# Side chains at the interface of a minibinder and a cohesin domain-containing protein

The target was a cohesin domain-containing protein from a Marinimicrobia bacterium.

Target sequence: MRWIKAQSLLLLFVLLGCRIEVHEATYDNPFDLDANKEKGIIPPALIFSPSRVKTTVGGSATMNIFALEVSGVGGVHAQVNYDATKLSVTSVTAGSFFSSAQSPIFIYEDNNGTLDVYVSYLGPEITVSGTGDIAIVVFNAKASGEAVVRYTSQSELLGSNDVPIKLNGLGQGVVNAK

Starting binder sequence: SNRPLKVQVLLEVEGPTRQRIIAKLVENAVKNLVAKMPDDISNEKIAEIIRDRLDEKFKGKGIYVLSVEVQDQ

All structures and binding changes described here were predicted by computation, not measured.

## The binder's loop, first helix and first strand

The first mutant swapped K to W at position 61, and binding was expected to increase over the start. In a binder loop, K61 had rested against target I107, whereas W61 covered I105, F106 and I107. The broad ring plausibly buried more of this hydrophobic strand. The mutant became the parent sequence, the best design so far and the base for further swaps.

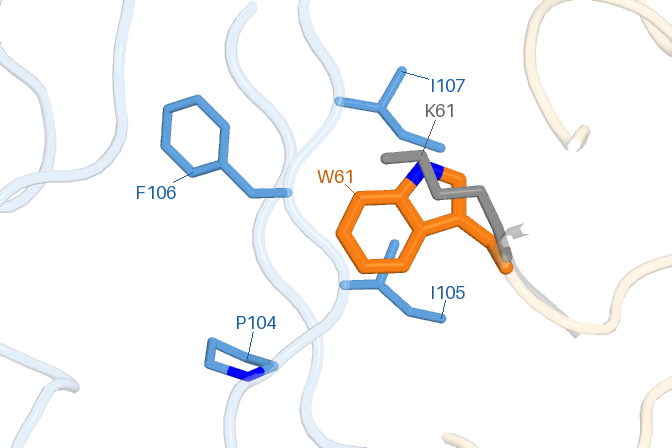
K to W at position 61 by target P104, I105, F106 and I107, with the old side chain gray, the new orange and target residues blue. In every panel, a dashed line is a polar contact in that particular model; the description keeps to bonds found in a majority of the models.

Swapping P to Y at position 16 and K to Y at position 24 appeared detrimental to predicted binding. In a shifted pose, binder Y16 reached target L122 and G123 as well as P124. Y24 still lay against target H77 and E156, but lacked the lysine's salt bridge to E156 and hydrogen bonds to H77 and the Q154 backbone. Those losses may have dominated, though neither swap was tested alone.

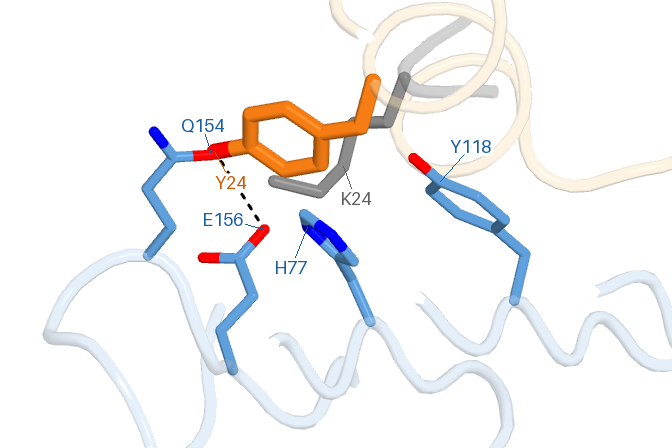
K to Y at position 24, with target H77, Y118, Q154 and E156.

With V to M at position 9 and E to K at position 12, computed affinity fell far below the parent sequence's. On the binder's first strand, V9 had formed a backbone hydrogen bond with target L11, and E12 had touched target A6. The mutant could not be placed reliably, leaving the cause unclear.

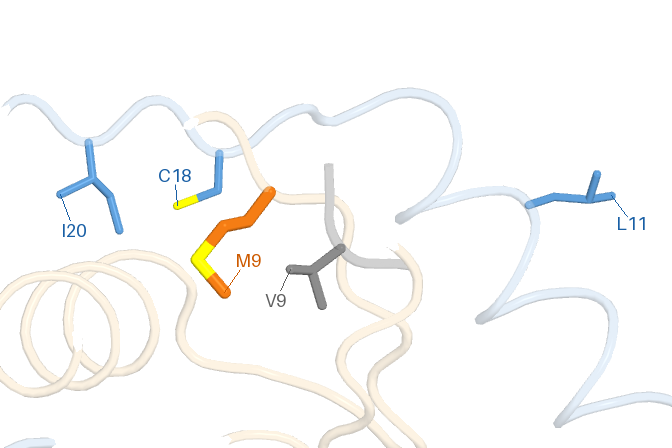
V to M at position 9, with target L11, C18 and I20.

Given I to S at position 21, the binder was predicted to bind far worse. From the first helix, I21 had nestled among target G75, V76, H77, Y118, S120 and L158. Small, polar serine only grazed this pocket, and new polar contacts elsewhere apparently could not replace the lost packing.

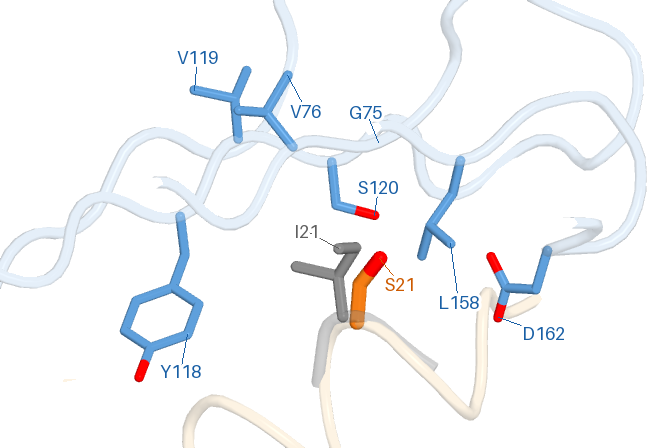
I to S at position 21, with target G75, V76, Y118, S120 and L158.

Once L to M at position 11 and I to K at position 21 were combined, binding was expected to drop sharply. Binder L11 had lain along target L9, and the mutant had no dependable placement. A charge in the pocket that I21 had filled was a likely cause, but the strand swap could have contributed.

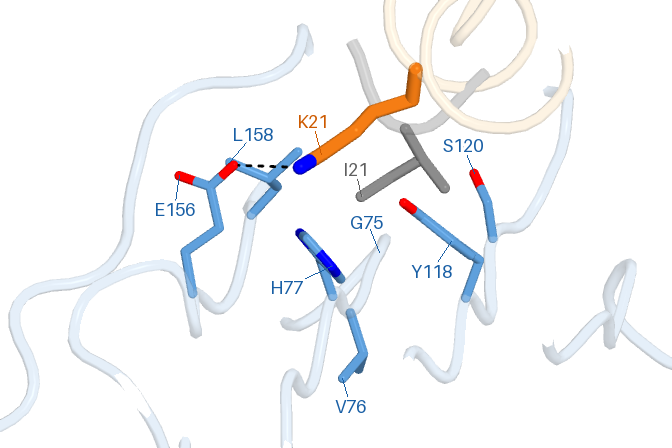
I to K at position 21, with target V76, H77, Y118 and L158.

R to P at position 20 appeared harmful to modelled binding. Proline kept the packing against target L158 and D162 but lost the salt bridge to E156, and neighbouring binder residues lost hydrogen bonds. Lacking a backbone NH, it may also have strained the helix.

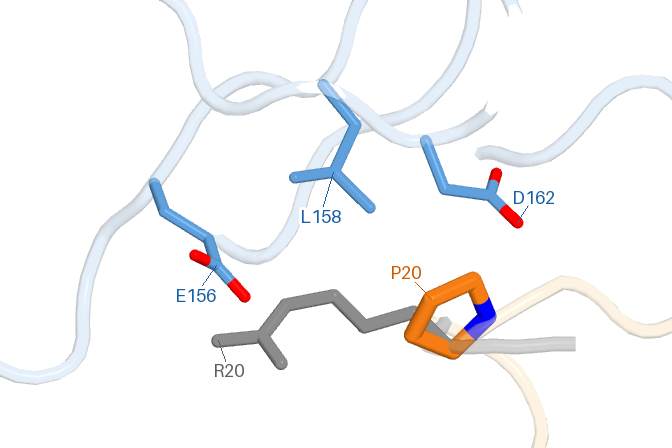
R to P at position 20, with target E156, L158 and D162.

For Q to V at position 19, computed affinity was on par with the parent sequence's, and the swap was not kept. Contact with target L9 disappeared, while the hydrogen bond to target D162 survived, presumably because it came from the binder's backbone.

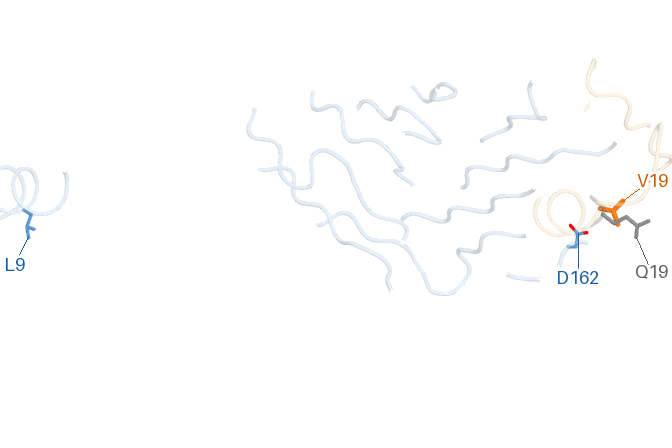
Q to V at position 19, with target L9 and D162.

Given T to V at position 17, the binder was predicted to bind much as before. A backbone hydrogen bond with target L122 gave way to packing against that residue, apparently an even trade. The parent sequence kept T17.

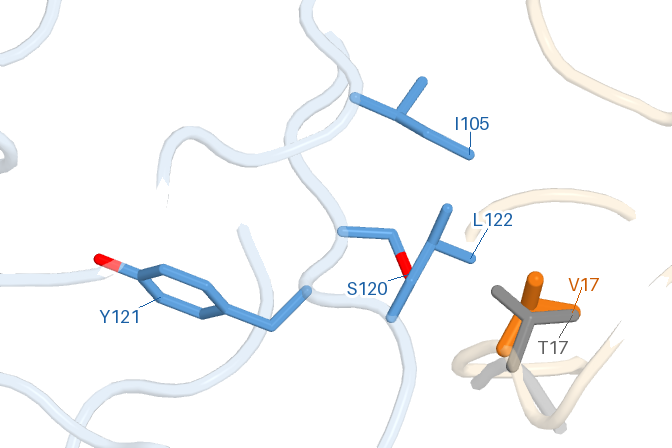
T to V at position 17, with target I105, S120, Y121 and L122.

## Around target I107, E109 and Y118

After L to K at position 25, binding was expected to decrease greatly. On the first helix, L25 had sat against target I107 and Y118. No trustworthy complex emerged for the mutant, but burying a charged amine against those side chains would probably be costly.

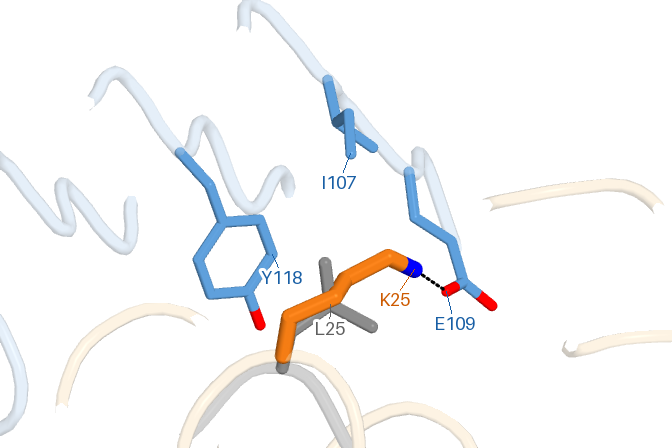
L to K at position 25, with target I107, E109 and Y118.

Together, I to A at position 22 and K to S at position 57 appeared highly detrimental to predicted binding. Binder I22 had touched target L9, while K57, on the second helix, had made a salt bridge to target E109 and a hydrogen bond to the Y108 backbone. Both swaps shortened a contacting side chain, but the mutant's position was uncertain and neither could be singled out.

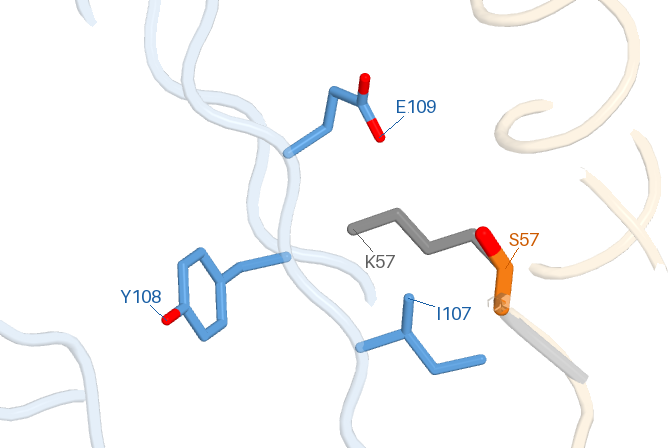
K to S at position 57, overlaid on the earlier pose, with target I107, Y108 and E109.

With K to E at position 6 and L to K at position 25, computed affinity declined steeply. Binder K6 had leaned on target L12, and again the mutant could not be placed with confidence. K25 alone had produced a similar result, so this said little about E6.

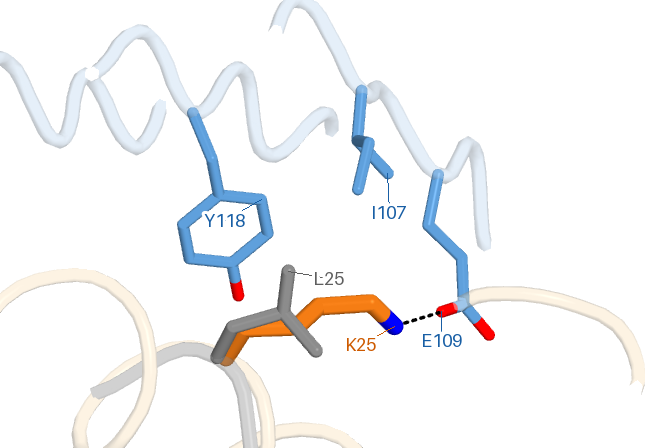
L to K at position 25, with target I107, E109 and Y118.

Given R to H at position 53, the binder was predicted to bind better, and H53 joined W61 in the parent sequence. On the second helix, arginine's salt bridge to target E109 became a hydrogen bond with packing, and binder K57 gained contact with target I107. The compact ring may have allowed a closer fit, worth more here than the charge pair.

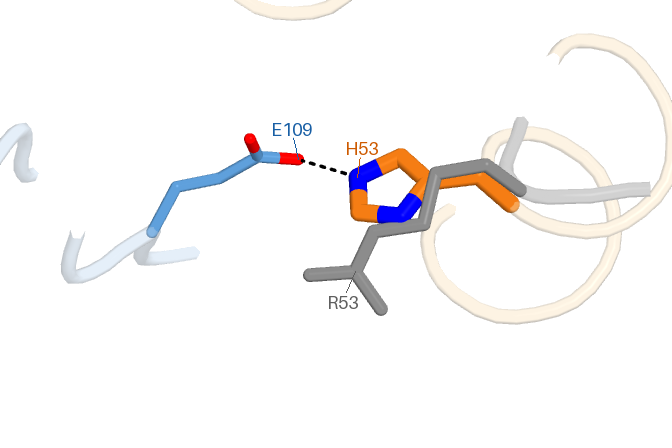
R to H at position 53, with target E109.

Once L to F at position 25 was introduced, binding was expected to stay level. In a shifted pose, phenylalanine retained target I107 and Y118 and added E109. Alongside the lysine result, this suggested that hydrophobic character mattered more than exact shape. L25 stayed.

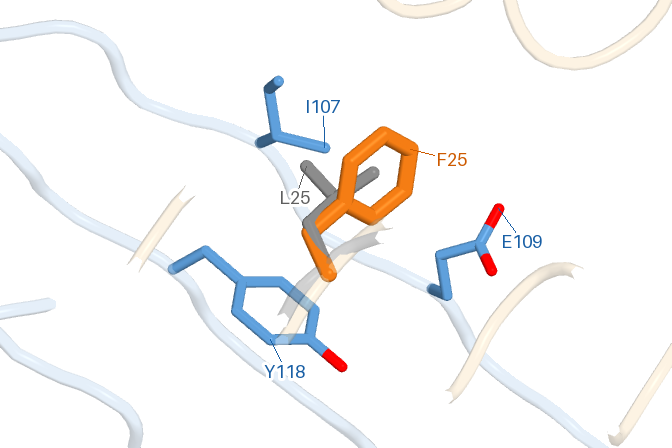
L to F at position 25, old binder overlaid on the new pose, with target I107, E109 and Y118.

K to L at position 6 appeared inconsequential for predicted binding and was not kept. The pose moved, but in this background neither residue held a lasting contact with the target, which probably explained the indifference.

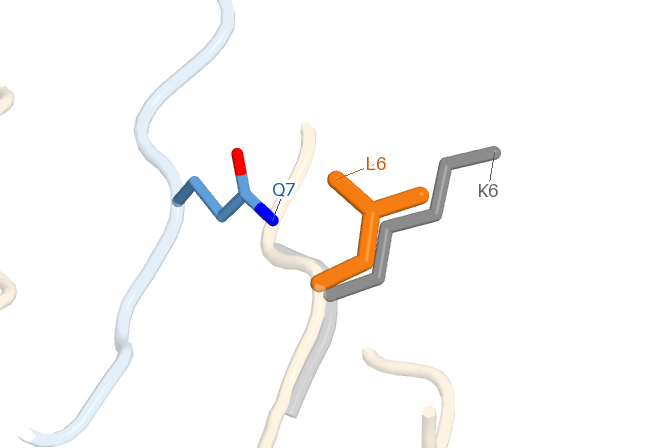
K to L at position 6, old binder overlaid on the new pose, with target Q7.

For N to M at position 28, computed affinity dropped far below the parent sequence's. From the first helix, N28 had hydrogen-bonded to target Y118, whereas methionine merely brushed Q79 and Y118. This spot seemed to need a short polar partner for the tyrosine hydroxyl.

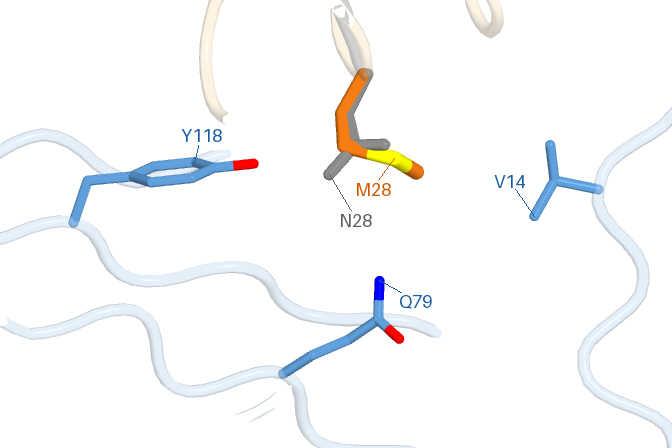
N to M at position 28, old binder overlaid on the new pose, with target V14, Q79 and Y118.

## The start of the first helix and the interface rim

Given R to L at position 18 and Q to I at position 73, the binder was predicted to bind better, and both swaps entered the parent sequence. Binder R18 had made hydrogen bonds to the target backbone and a salt bridge to D162. In a shifted pose, L18 instead lay against target I105 and L122, while binder P16 and T17 gained packing on target N161 and L158, respectively, and some other contacts lapsed. The binder's terminal I73 only skimmed target L15. Hydrophobic packing by L18 was the likelier contributor, but no mutant separated the two.

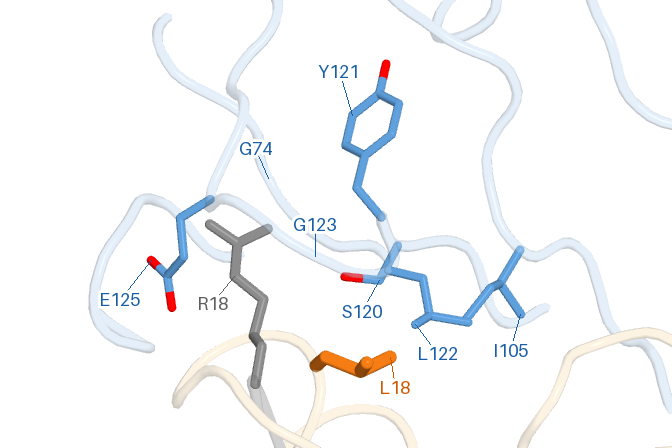
R to L at position 18, with target G74, I105, Y121 and L122.

With L to M at position 11 alone, binding was expected to hold steady, and L11 stayed. Its faint contact with target I4 vanished as the pose shifted, as did binder L10's contact with target W3. This tolerance pointed to K21 as the problem in the earlier pairing, although the parent sequence had since changed.

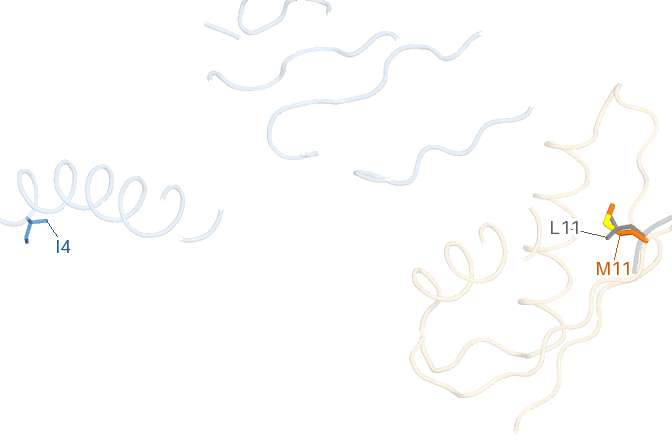
L to M at position 11, with target I4.

Swapping E to Q at position 12 and W to K at position 61 appeared neutral for predicted binding, and neither was kept. Q12 lost the glutamate's slight contact with target R2 and W3. K61 touched target I107 and hydrogen-bonded to the F106 backbone, while binder I63 reached target I105 in a shifted pose. These contacts may have compensated for the missing ring, though an effect of Q12 could not be excluded.

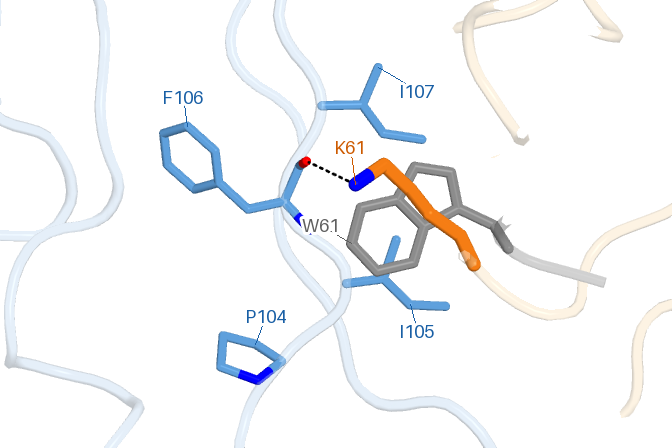
W to K at position 61, with target P104, I105, F106 and I107.

## The whole interface

The best design carried L18, H53, W61 and I73. It was predicted to bind far better than the start, with a confidently modelled interface.

Final binder sequence: SNRPLKVQVLLEVEGPTLQRIIAKLVENAVKNLVAKMPDDISNEKIAEIIRDHLDEKFKGWGIYVLSVEVQDI

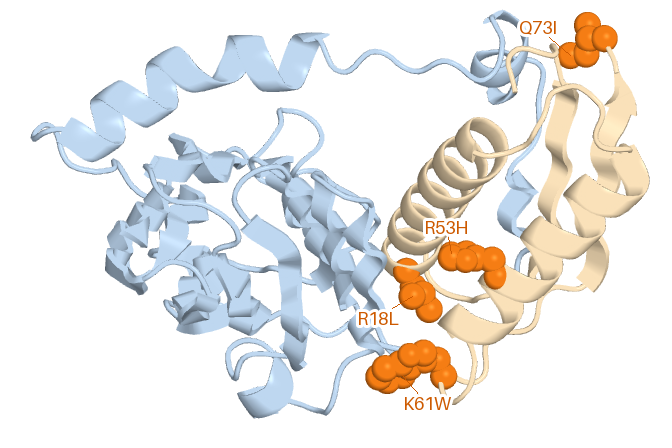
The final complex, with the target pale blue, the binder pale orange and side chains changed from the start as orange spheres.

The predictions favored a binder anchored by its first helix. Position 21 needed a hydrophobic side chain such as isoleucine among target G75, V76, Y118 and L158, and position 25 took leucine or phenylalanine against target I107 and Y118. Polar partners were favored around that core: binder R20 and K24 for target E156, and binder N28 for target Y118.

Further out, the predictions preferred histidine at position 53 beside target E109, with binder K57 retained nearby. They also favored hydrophobic cover for target I105 to I107 and L122, although W61's advantage seemed to depend on context and L18 was tested only with I73. Binder positions 6, 11, 17 and 19 tolerated the single swaps tried. The changes to avoid were a small polar residue at 21, a charge at 25 and probably 21, proline at 20, and methionine in place of the hydrogen-bonding asparagine at 28.